# Fitting a nanobody to an acidic patch on an ATP-cone domain

A surface crowded with carboxylates is awkward to bind: each one buried loses water and needs a hydrogen bond or countercharge in return. That was the problem posed by this site on the ATP-cone domain of 2-phosphoglycerate kinase from Methanopyrus kandleri. All structures and binding outcomes here were computed, not measured.

Target sequence: RRIRVKSRHYEMPFSRGVLARSLTAIGVEPHKAYEIALKIKEELQDEGIEEISTDELADIIRTKLEEIDETLAERYELWRRIKKREE

Starting nanobody: QVQLQESGGGLVQPGGSLRLSCAASGFTLSSGAYYWVRQAPEKGLEWVSTILGRLGIIYYKDSVKGRFTVSRDNAKNTLYLQMNSLKPEDAAQYYCAKAERVRIYKGPADAELDYRGQGTQVTVSS

Folding the sequences together gives this model.
């Protein structure tokens, strides 16, 4: 089933492409960014997640990035905070 | 047969600690979302914590963050809730629960909990 990502007033399907673009914005090589996004999607599906908030999804992404490279996880967290302020 | 059994409740003074256990039988704590929820007299069901079985990520209600810690022992197929710095408002019947449909947007509603134990009572006397 499709995973729905919810914010305060919006709901969108989880997009591997959107996640991959976020990862390239913080310096991940494009093809690796797509591989990471696919792995994260598969882990959400294996957990049985049908709905998740944007904040909780970000926690999962940060956790998975820590497994790869702690510096990458820190850059993602910073990028995420900057984007939230711009909204 | 899928069952959850809570234990470890009791009477404690304010500032005290208790450790609750949630033993699972009939299934393995693996995928899905598991919850600690509580209910005080005259109040509805209140979400306390979520643990993701596969991912291991834990979410807490703001009012318990820093005081409560969820952990898991896979060999014993058991979840734990370590409660420190207990306050009178923490007094409640505590349940562990499982939902088949995992939704991680705030806590679960009562109607979304497919399995729940009988609960264990936590009393905080002042």
């Amino acid at each position: 089933r499709r995973i729905r990502v919810k914010s305060r007033h919006y709901e969108m399907p989880f997009s591997r492409g959107v996640l991959a673009r976020s990862l390239t914005a913080i310096g991940v090589e494009p093809h690796k960014a797509y591989e990471i996004a696919l792995k994260i999607k598969e882990e959400l599906q294996d957990e049985g997640i049908e709905e998740i908030s944007t904040d909780e999804l970000a926690d999962i992404i940060r956790t998975k990035l820590e497994e790869i490279d702690e510096t990458l996880a820190e850059r993602y967290e910073l990028w995420r905070r900057i984007k939230k302020r711009e909204e | 047969q899928v069952q959850l059994q809570e234990s470890g409740g009791g009477l404690v003074q304010p500032g005290g600690s208790l450790r609750l256990s949630c033993a699972a039988s009939g299934f393995t704590l693996s995928s899905g979302a598991y919850y600690w929820v509580r209910q005080a007299p005259e109040k509805g069901l209140e979400w306390v914590s979520t643990i993701l079985g596969r991912l291991g990520i834990i979410y807490y209600k703001d009012s318990v963050k820093g005081r409560f810690t969820v952990s898991r022992d896979n060999a014993k197929n058991t979840l734990y809730l370590q409660m420190n710095s207990l306050k009178p408002e923490d007094a409640a019947q505590y349940y562990c629960a499982k939902a088949e449909r995992v939704r991680i947007y705030k806590g679960p509603a009562d109607a979304e909990l497919d399995y729940r134990g009988q609960g264990t009572q936590v009393t905080v006397s002042s």

Numbering is sequential along each chain, not an antibody scheme, and residues belong to the nanobody unless marked as the target's. Each candidate was compared with the parent sequence, meaning the best design up to that point.

## CDR1 and CDR2 around target E47

The G32T/L52R candidate was predicted to bind about as well as the parent sequence. R52 added a salt bridge to leucine's packing against target E47, but T32 lost glycine's backbone hydrogen bonds to that residue. The pose shifted and R54 and L55 lost theirs too, perhaps cancelling the gain. Neither swap was kept.

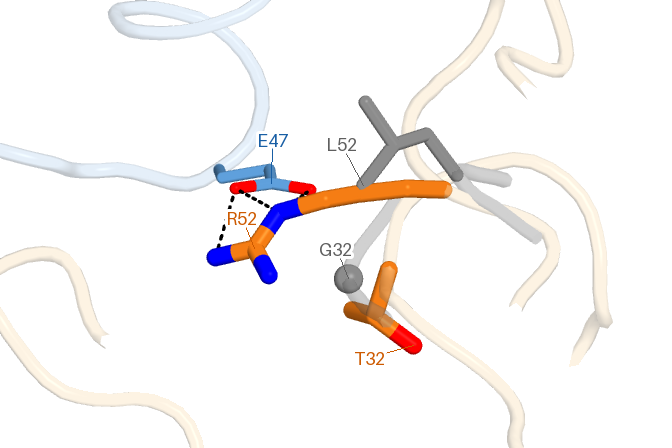
G32T/L52R near target E47, with the old binder overlaid on the new pose, old side chains gray, new ones orange and target residues blue. These views use one predicted model apiece and draw its polar contacts as dashes; some don't hold up in repeat predictions, and the text doesn't count them.

For G53Y, predicted binding held steady. The backbone hydrogen bond to target E47 persisted and the ring found no partner, so glycine stayed.

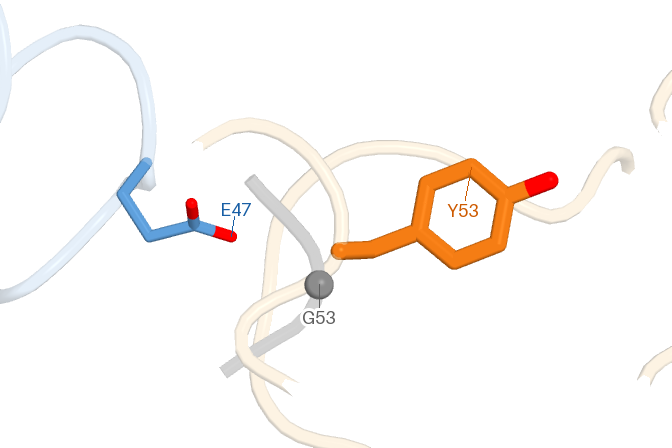
G53Y beside target E47.

Relative to the parent sequence, R54K was expected to bind about the same. Lysine kept the positive charge and the backbone bond to target E47 but no longer rested against target D46, apparently at little cost. Arginine remained.

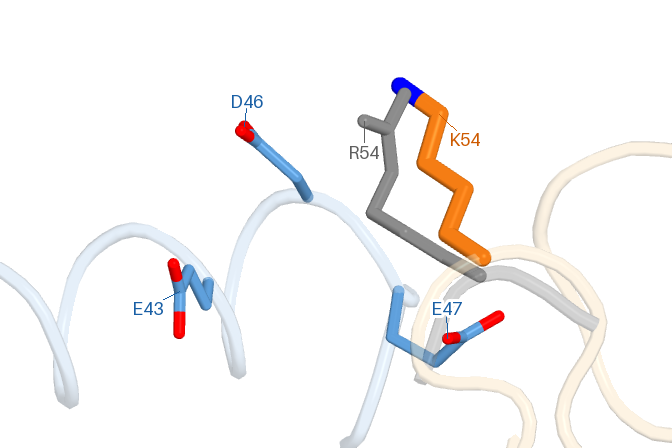
R54K with target E43, D46 and E47.

## CDR3 along the target strand

I104N looked binding-neutral in the model. Isoleucine had made a main-chain hydrogen bond with target E51 and lain against target I52 and E56, whereas asparagine held no lasting contact. V102 also lost its bond to target E51. The contacts did not explain why this was tolerated, and the swap was dropped.

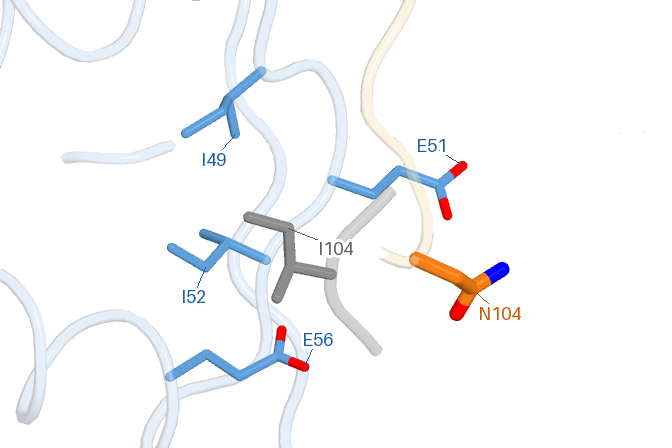
I104N with target I49, E51, I52 and E56.

The E100D/Y105R candidate was a better predicted binder than the parent sequence. Tyrosine had leaned on target K6 and S53, while arginine lay against target E56 and formed a salt bridge, a sensible match for an acidic helix. D100 only grazed target G48, where E100 had made no stable contact. K106 gained packing against target E51, although G32's bonds to target E47 and R101's salt bridge to target E50 disappeared. Neither swap could be credited alone, and both were carried forward.

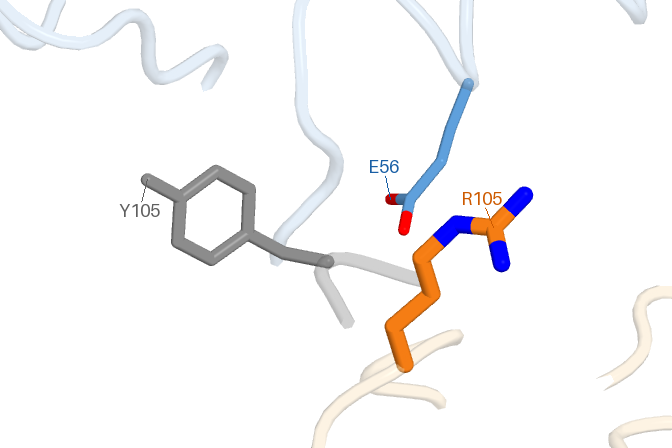
Y105R at target E56, with the old binder overlaid on the new pose.

## The CDR2 backbone

For G53S, predicted binding was lower. Serine preserved the backbone bond to target E47, while K106, over in CDR3, lost its packing against target E51. Nothing local explained the decline, and glycine stayed.

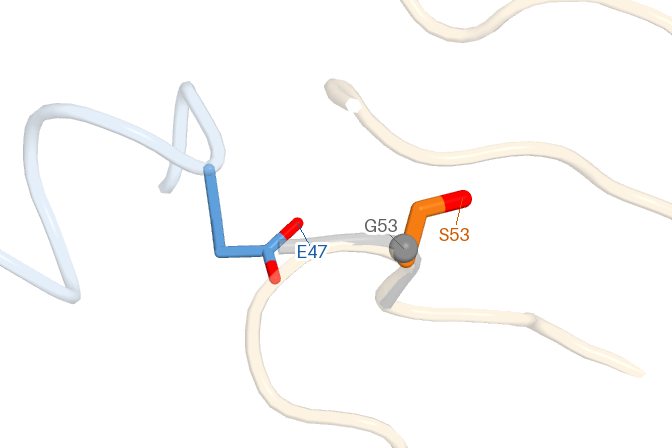
G53S beside target E47.

## CDR3 near target E51 and E56

Relative to the parent sequence, K106Y was expected to bind worse. Lysine had packed and formed a salt bridge with target E51, despite sitting near the like-charged target K6. Tyrosine made no sustained contact, and Y59 let go of target E56, though G32 regained its bonds to target E47. Losing the positive charge plausibly hurt, and lysine was retained.

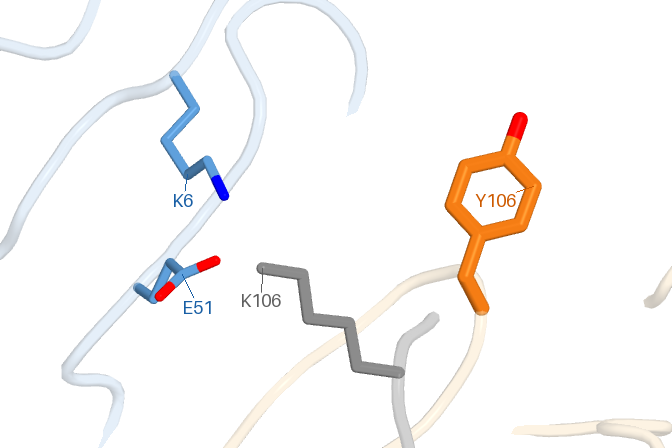
K106Y with target K6 and E51.

R105L seemed to help modelled binding. Leucine gave up the salt bridge to target E56 but still nestled against it, presumably along the glutamate's methylene groups. G32's bonds to target E47 returned and S31 packed there too, while Y59 and I104 each lost some packing. A charge pair was apparently unnecessary here, and L105 entered the parent sequence.

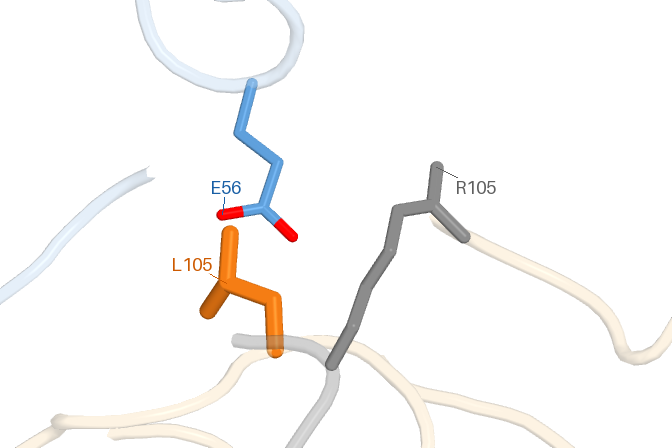
R105L against target E56.

The L105E candidate was a worse predicted binder than its parent. Glutamate still touched target E56 but brought two negative charges together, a likely penalty. Y59 and I104 gained packing, while S31 and G32 lost their hold on target E47. Leucine stayed.

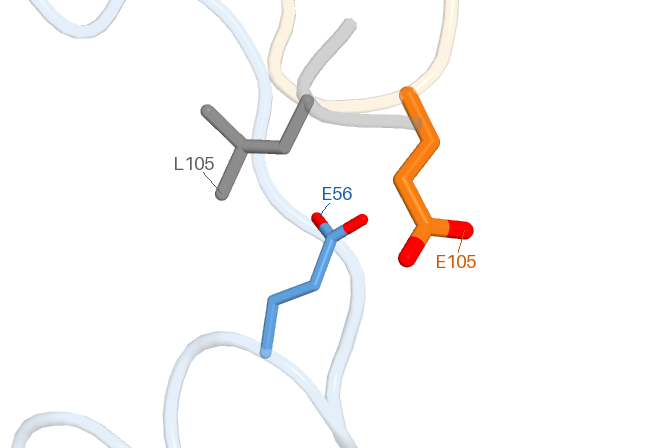
L105E against target E56.

For L52H/L105R, predicted binding was far lower. The pose shifted: H52 left target E47 and merely brushed target D59, R105 lost target E56, and S31, G32 and G53 each lost a contact with target E47. Arginine had been accommodated at 105 before, which cast suspicion on histidine, but L52H was never tested alone. Both were discarded.

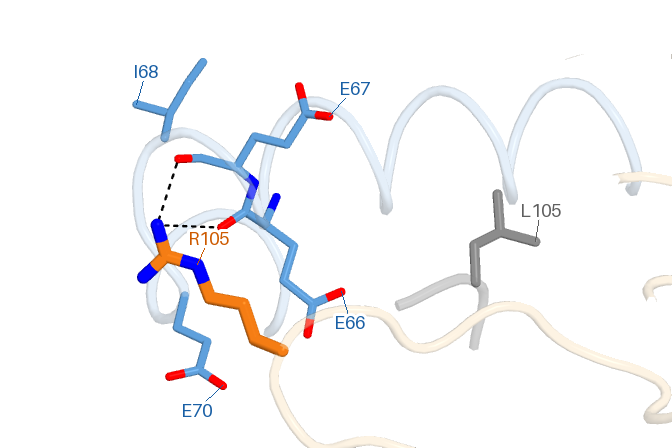
L105R with target E66, E67, I68 and E70, the old binder overlaid on the new pose.

Relative to the parent sequence, R101K/L105H was expected to bind worse. K101 lay against target E50 as arginine had, but H105 scarcely reached target E56. I104 gained packing, and K106 approached the like-charged target K6. Looser contact at 105 may have contributed, though the pair could not establish that. Neither was kept.

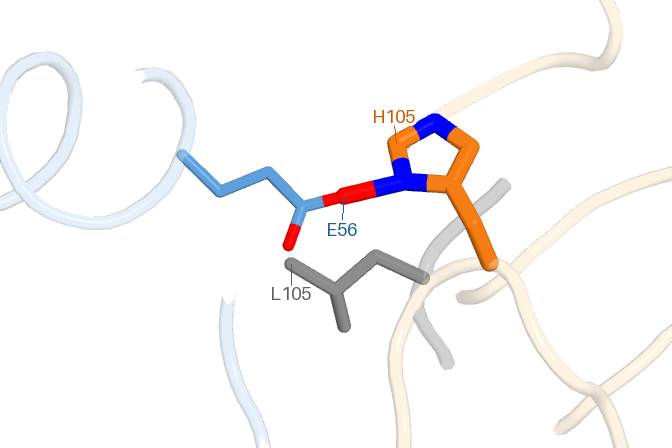
L105H, from the double swap, near target E56.

K106D seemed to hurt modelled binding badly. In this parent, lysine only skimmed target E56, and aspartate made no steady contact. The losses lay along the loop: V102's main-chain bond to target E51, and R103's packing there and salt bridge to target E50. An added carboxylate near this acidic surface may have unsettled CDR3, and it was rejected.

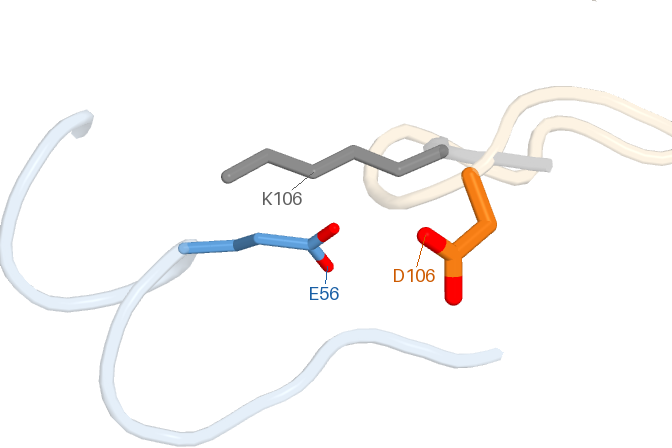
K106D near target E56.

The K106D/A111G candidate was a far worse predicted binder than the parent sequence. D106 hardly touched target E56, and position 111 had no regular contact before or after. The same V102 bond and R103 salt bridge vanished, so glycine offered no evident rescue and the parent stood.

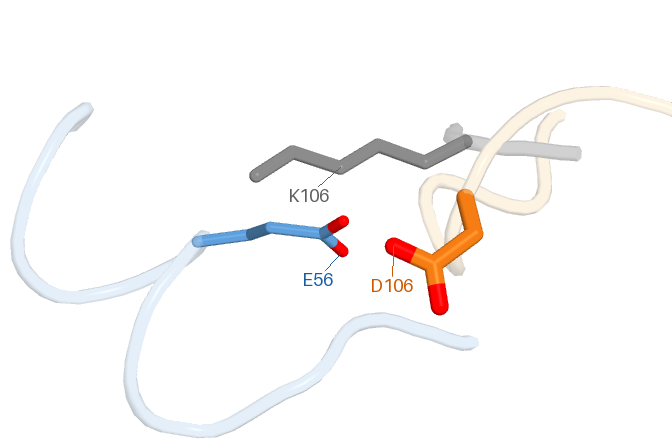
K106D, from the double swap, near target E56.

## CDR1 and CDR2 against the target helices

For S31A, predicted binding was steady. Alanine sat against target E47 as serine had, suggesting that the hydroxyl mattered little in this parent. Serine remained.

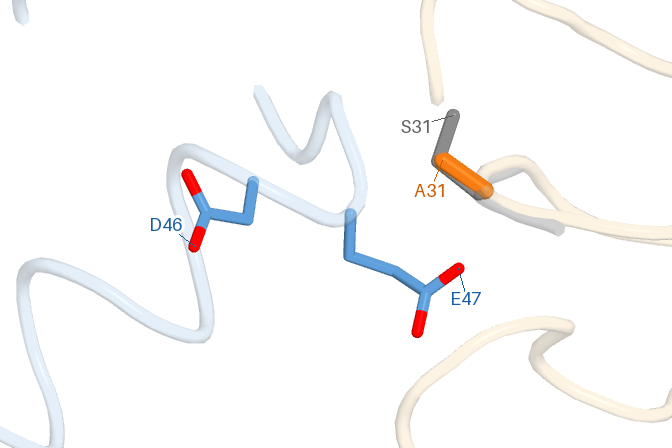
S31A with target D46 and E47.

Relative to the parent sequence, Y59K was expected to bind about the same. Tyrosine's glancing contacts with target E56 and D59 gave way to a salt bridge with the latter. Such pairs often barely repay the cost of shedding water, which may have applied here. Tyrosine stayed.

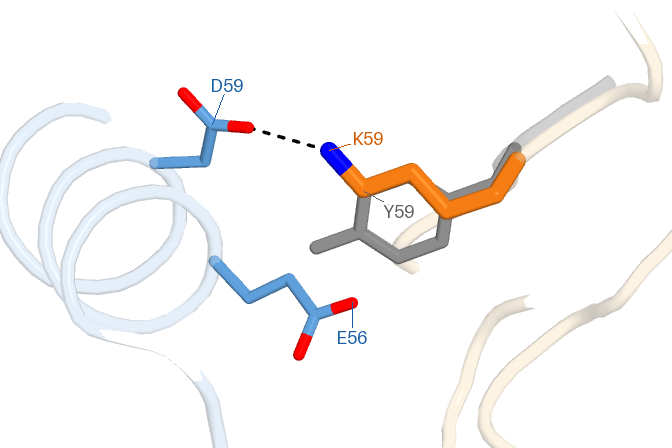
Y59K with target E56 and D59.

L55F/Y59L seemed to hurt modelled binding severely. L55 had spanned target E43, E47 and I60, and phenylalanine traded target I60 for target L44 while keeping the backbone bond to target E47. L59 settled against target D59, which tyrosine had only grazed, and S31 lost its packing. Losing leucine's reach across both helices was a possible cause, but the swaps were not separated. Neither was retained.

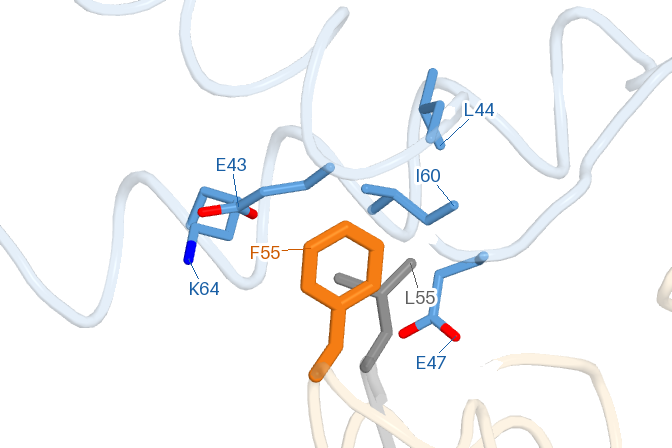
L55F among target E43, L44, E47, I60 and K64.

## The CDR3 contact with target E56

L105H alone was a worse predicted binder than the parent sequence. Histidine kept the packing against target E56 and added a hydrogen bond, yet S31 and G32 lost their contacts with target E47, as they had with glutamate. Leucine, which stayed, may have better allowed CDR1 and CDR3 to engage together.

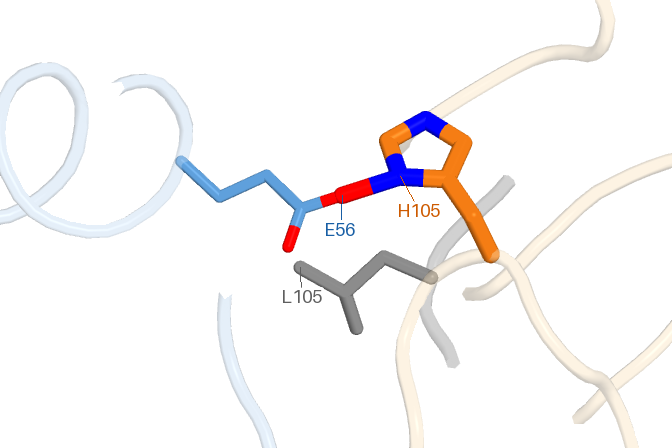
L105H against target E56.

## CDR2 near target E43 and E47

For R54S, predicted binding was essentially unchanged. Serine replaced arginine's packing against target D46 and E47 with hydrogen bonds to target E43 and E47, keeping the backbone bond. S31, L52 and Y59 gained contacts while G53 and L55 each lost one, apparently an even trade. Arginine was retained.

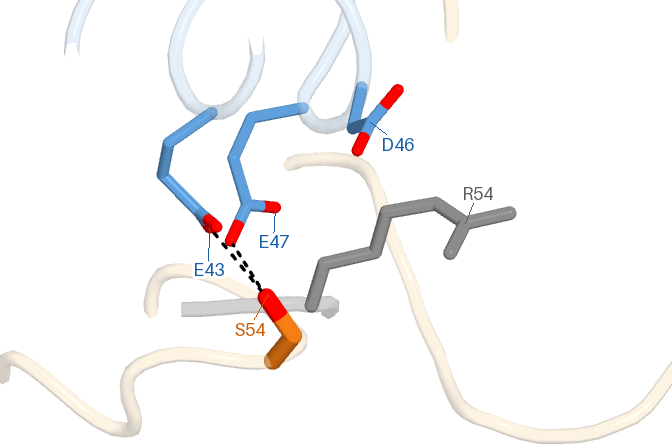
R54S with target E43, D46 and E47.

Relative to the parent sequence, G53T was expected to bind better. Threonine kept the backbone bond to target E47, and neighbouring R54 gained packing and a salt bridge with target E43, although S31 and G32 each lost a contact with target E47. Its β-branched side chain may have shaped the loop in a way that serine and tyrosine did not, though those were tried in different parents. The swap was adopted.

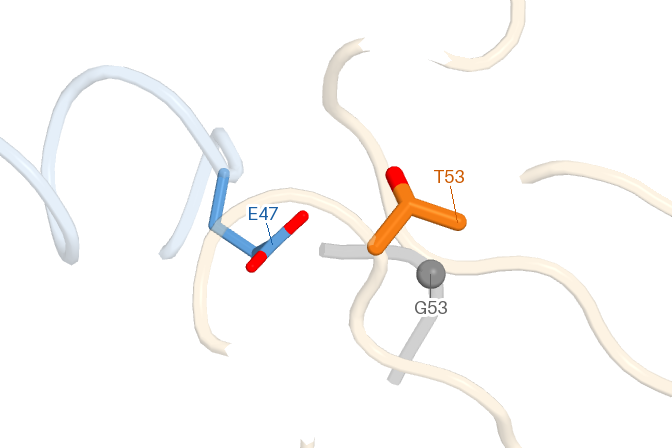
G53T beside target E47.

## The interface as a whole

The best design carried G53T/E100D/Y105L relative to the start. Its predicted binding was far better, and its interface was modelled with confidence.

Final sequence: QVQLQESGGGLVQPGGSLRLSCAASGFTLSSGAYYWVRQAPEKGLEWVSTILTRLGIIYYKDSVKGRFTVSRDNAKNTLYLQMNSLKPEDAAQYYCAKADRVRILKGPADAELDYRGQGTQVTVSS

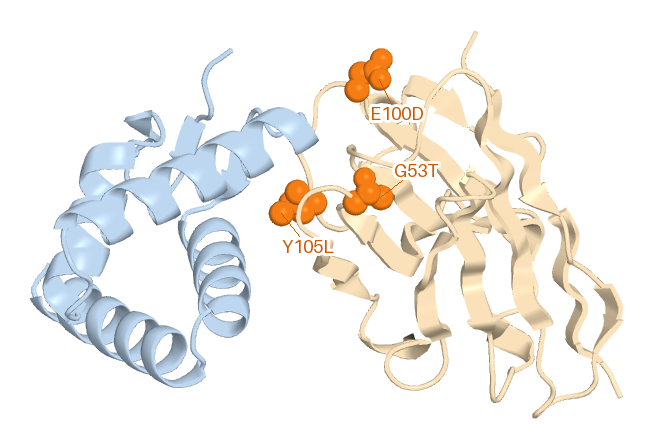
The final complex, with the target pale blue, the binder pale orange and side chains that differ from the start as orange spheres.

The predictions favored meeting target E47 with backbone hydrogen bonds, here from G32 and residues 53 to 55, flanked by aliphatic packing from L52, L55 and I57. Threonine was preferred at 53, while 54 tolerated lysine or serine. In CDR3, they favored V102 pairing its backbone with the target's loop and strand, R101 and R103 countering target E50, leucine at 105 against target I52 and E56, and lysine at 106.

They disfavored acidic side chains at 105 or 106, histidine at 105, tyrosine at 106, serine at 53, and the double swaps that put rings at 52 or 55. Even on this acidic surface, an extra salt bridge did not reliably improve predicted binding.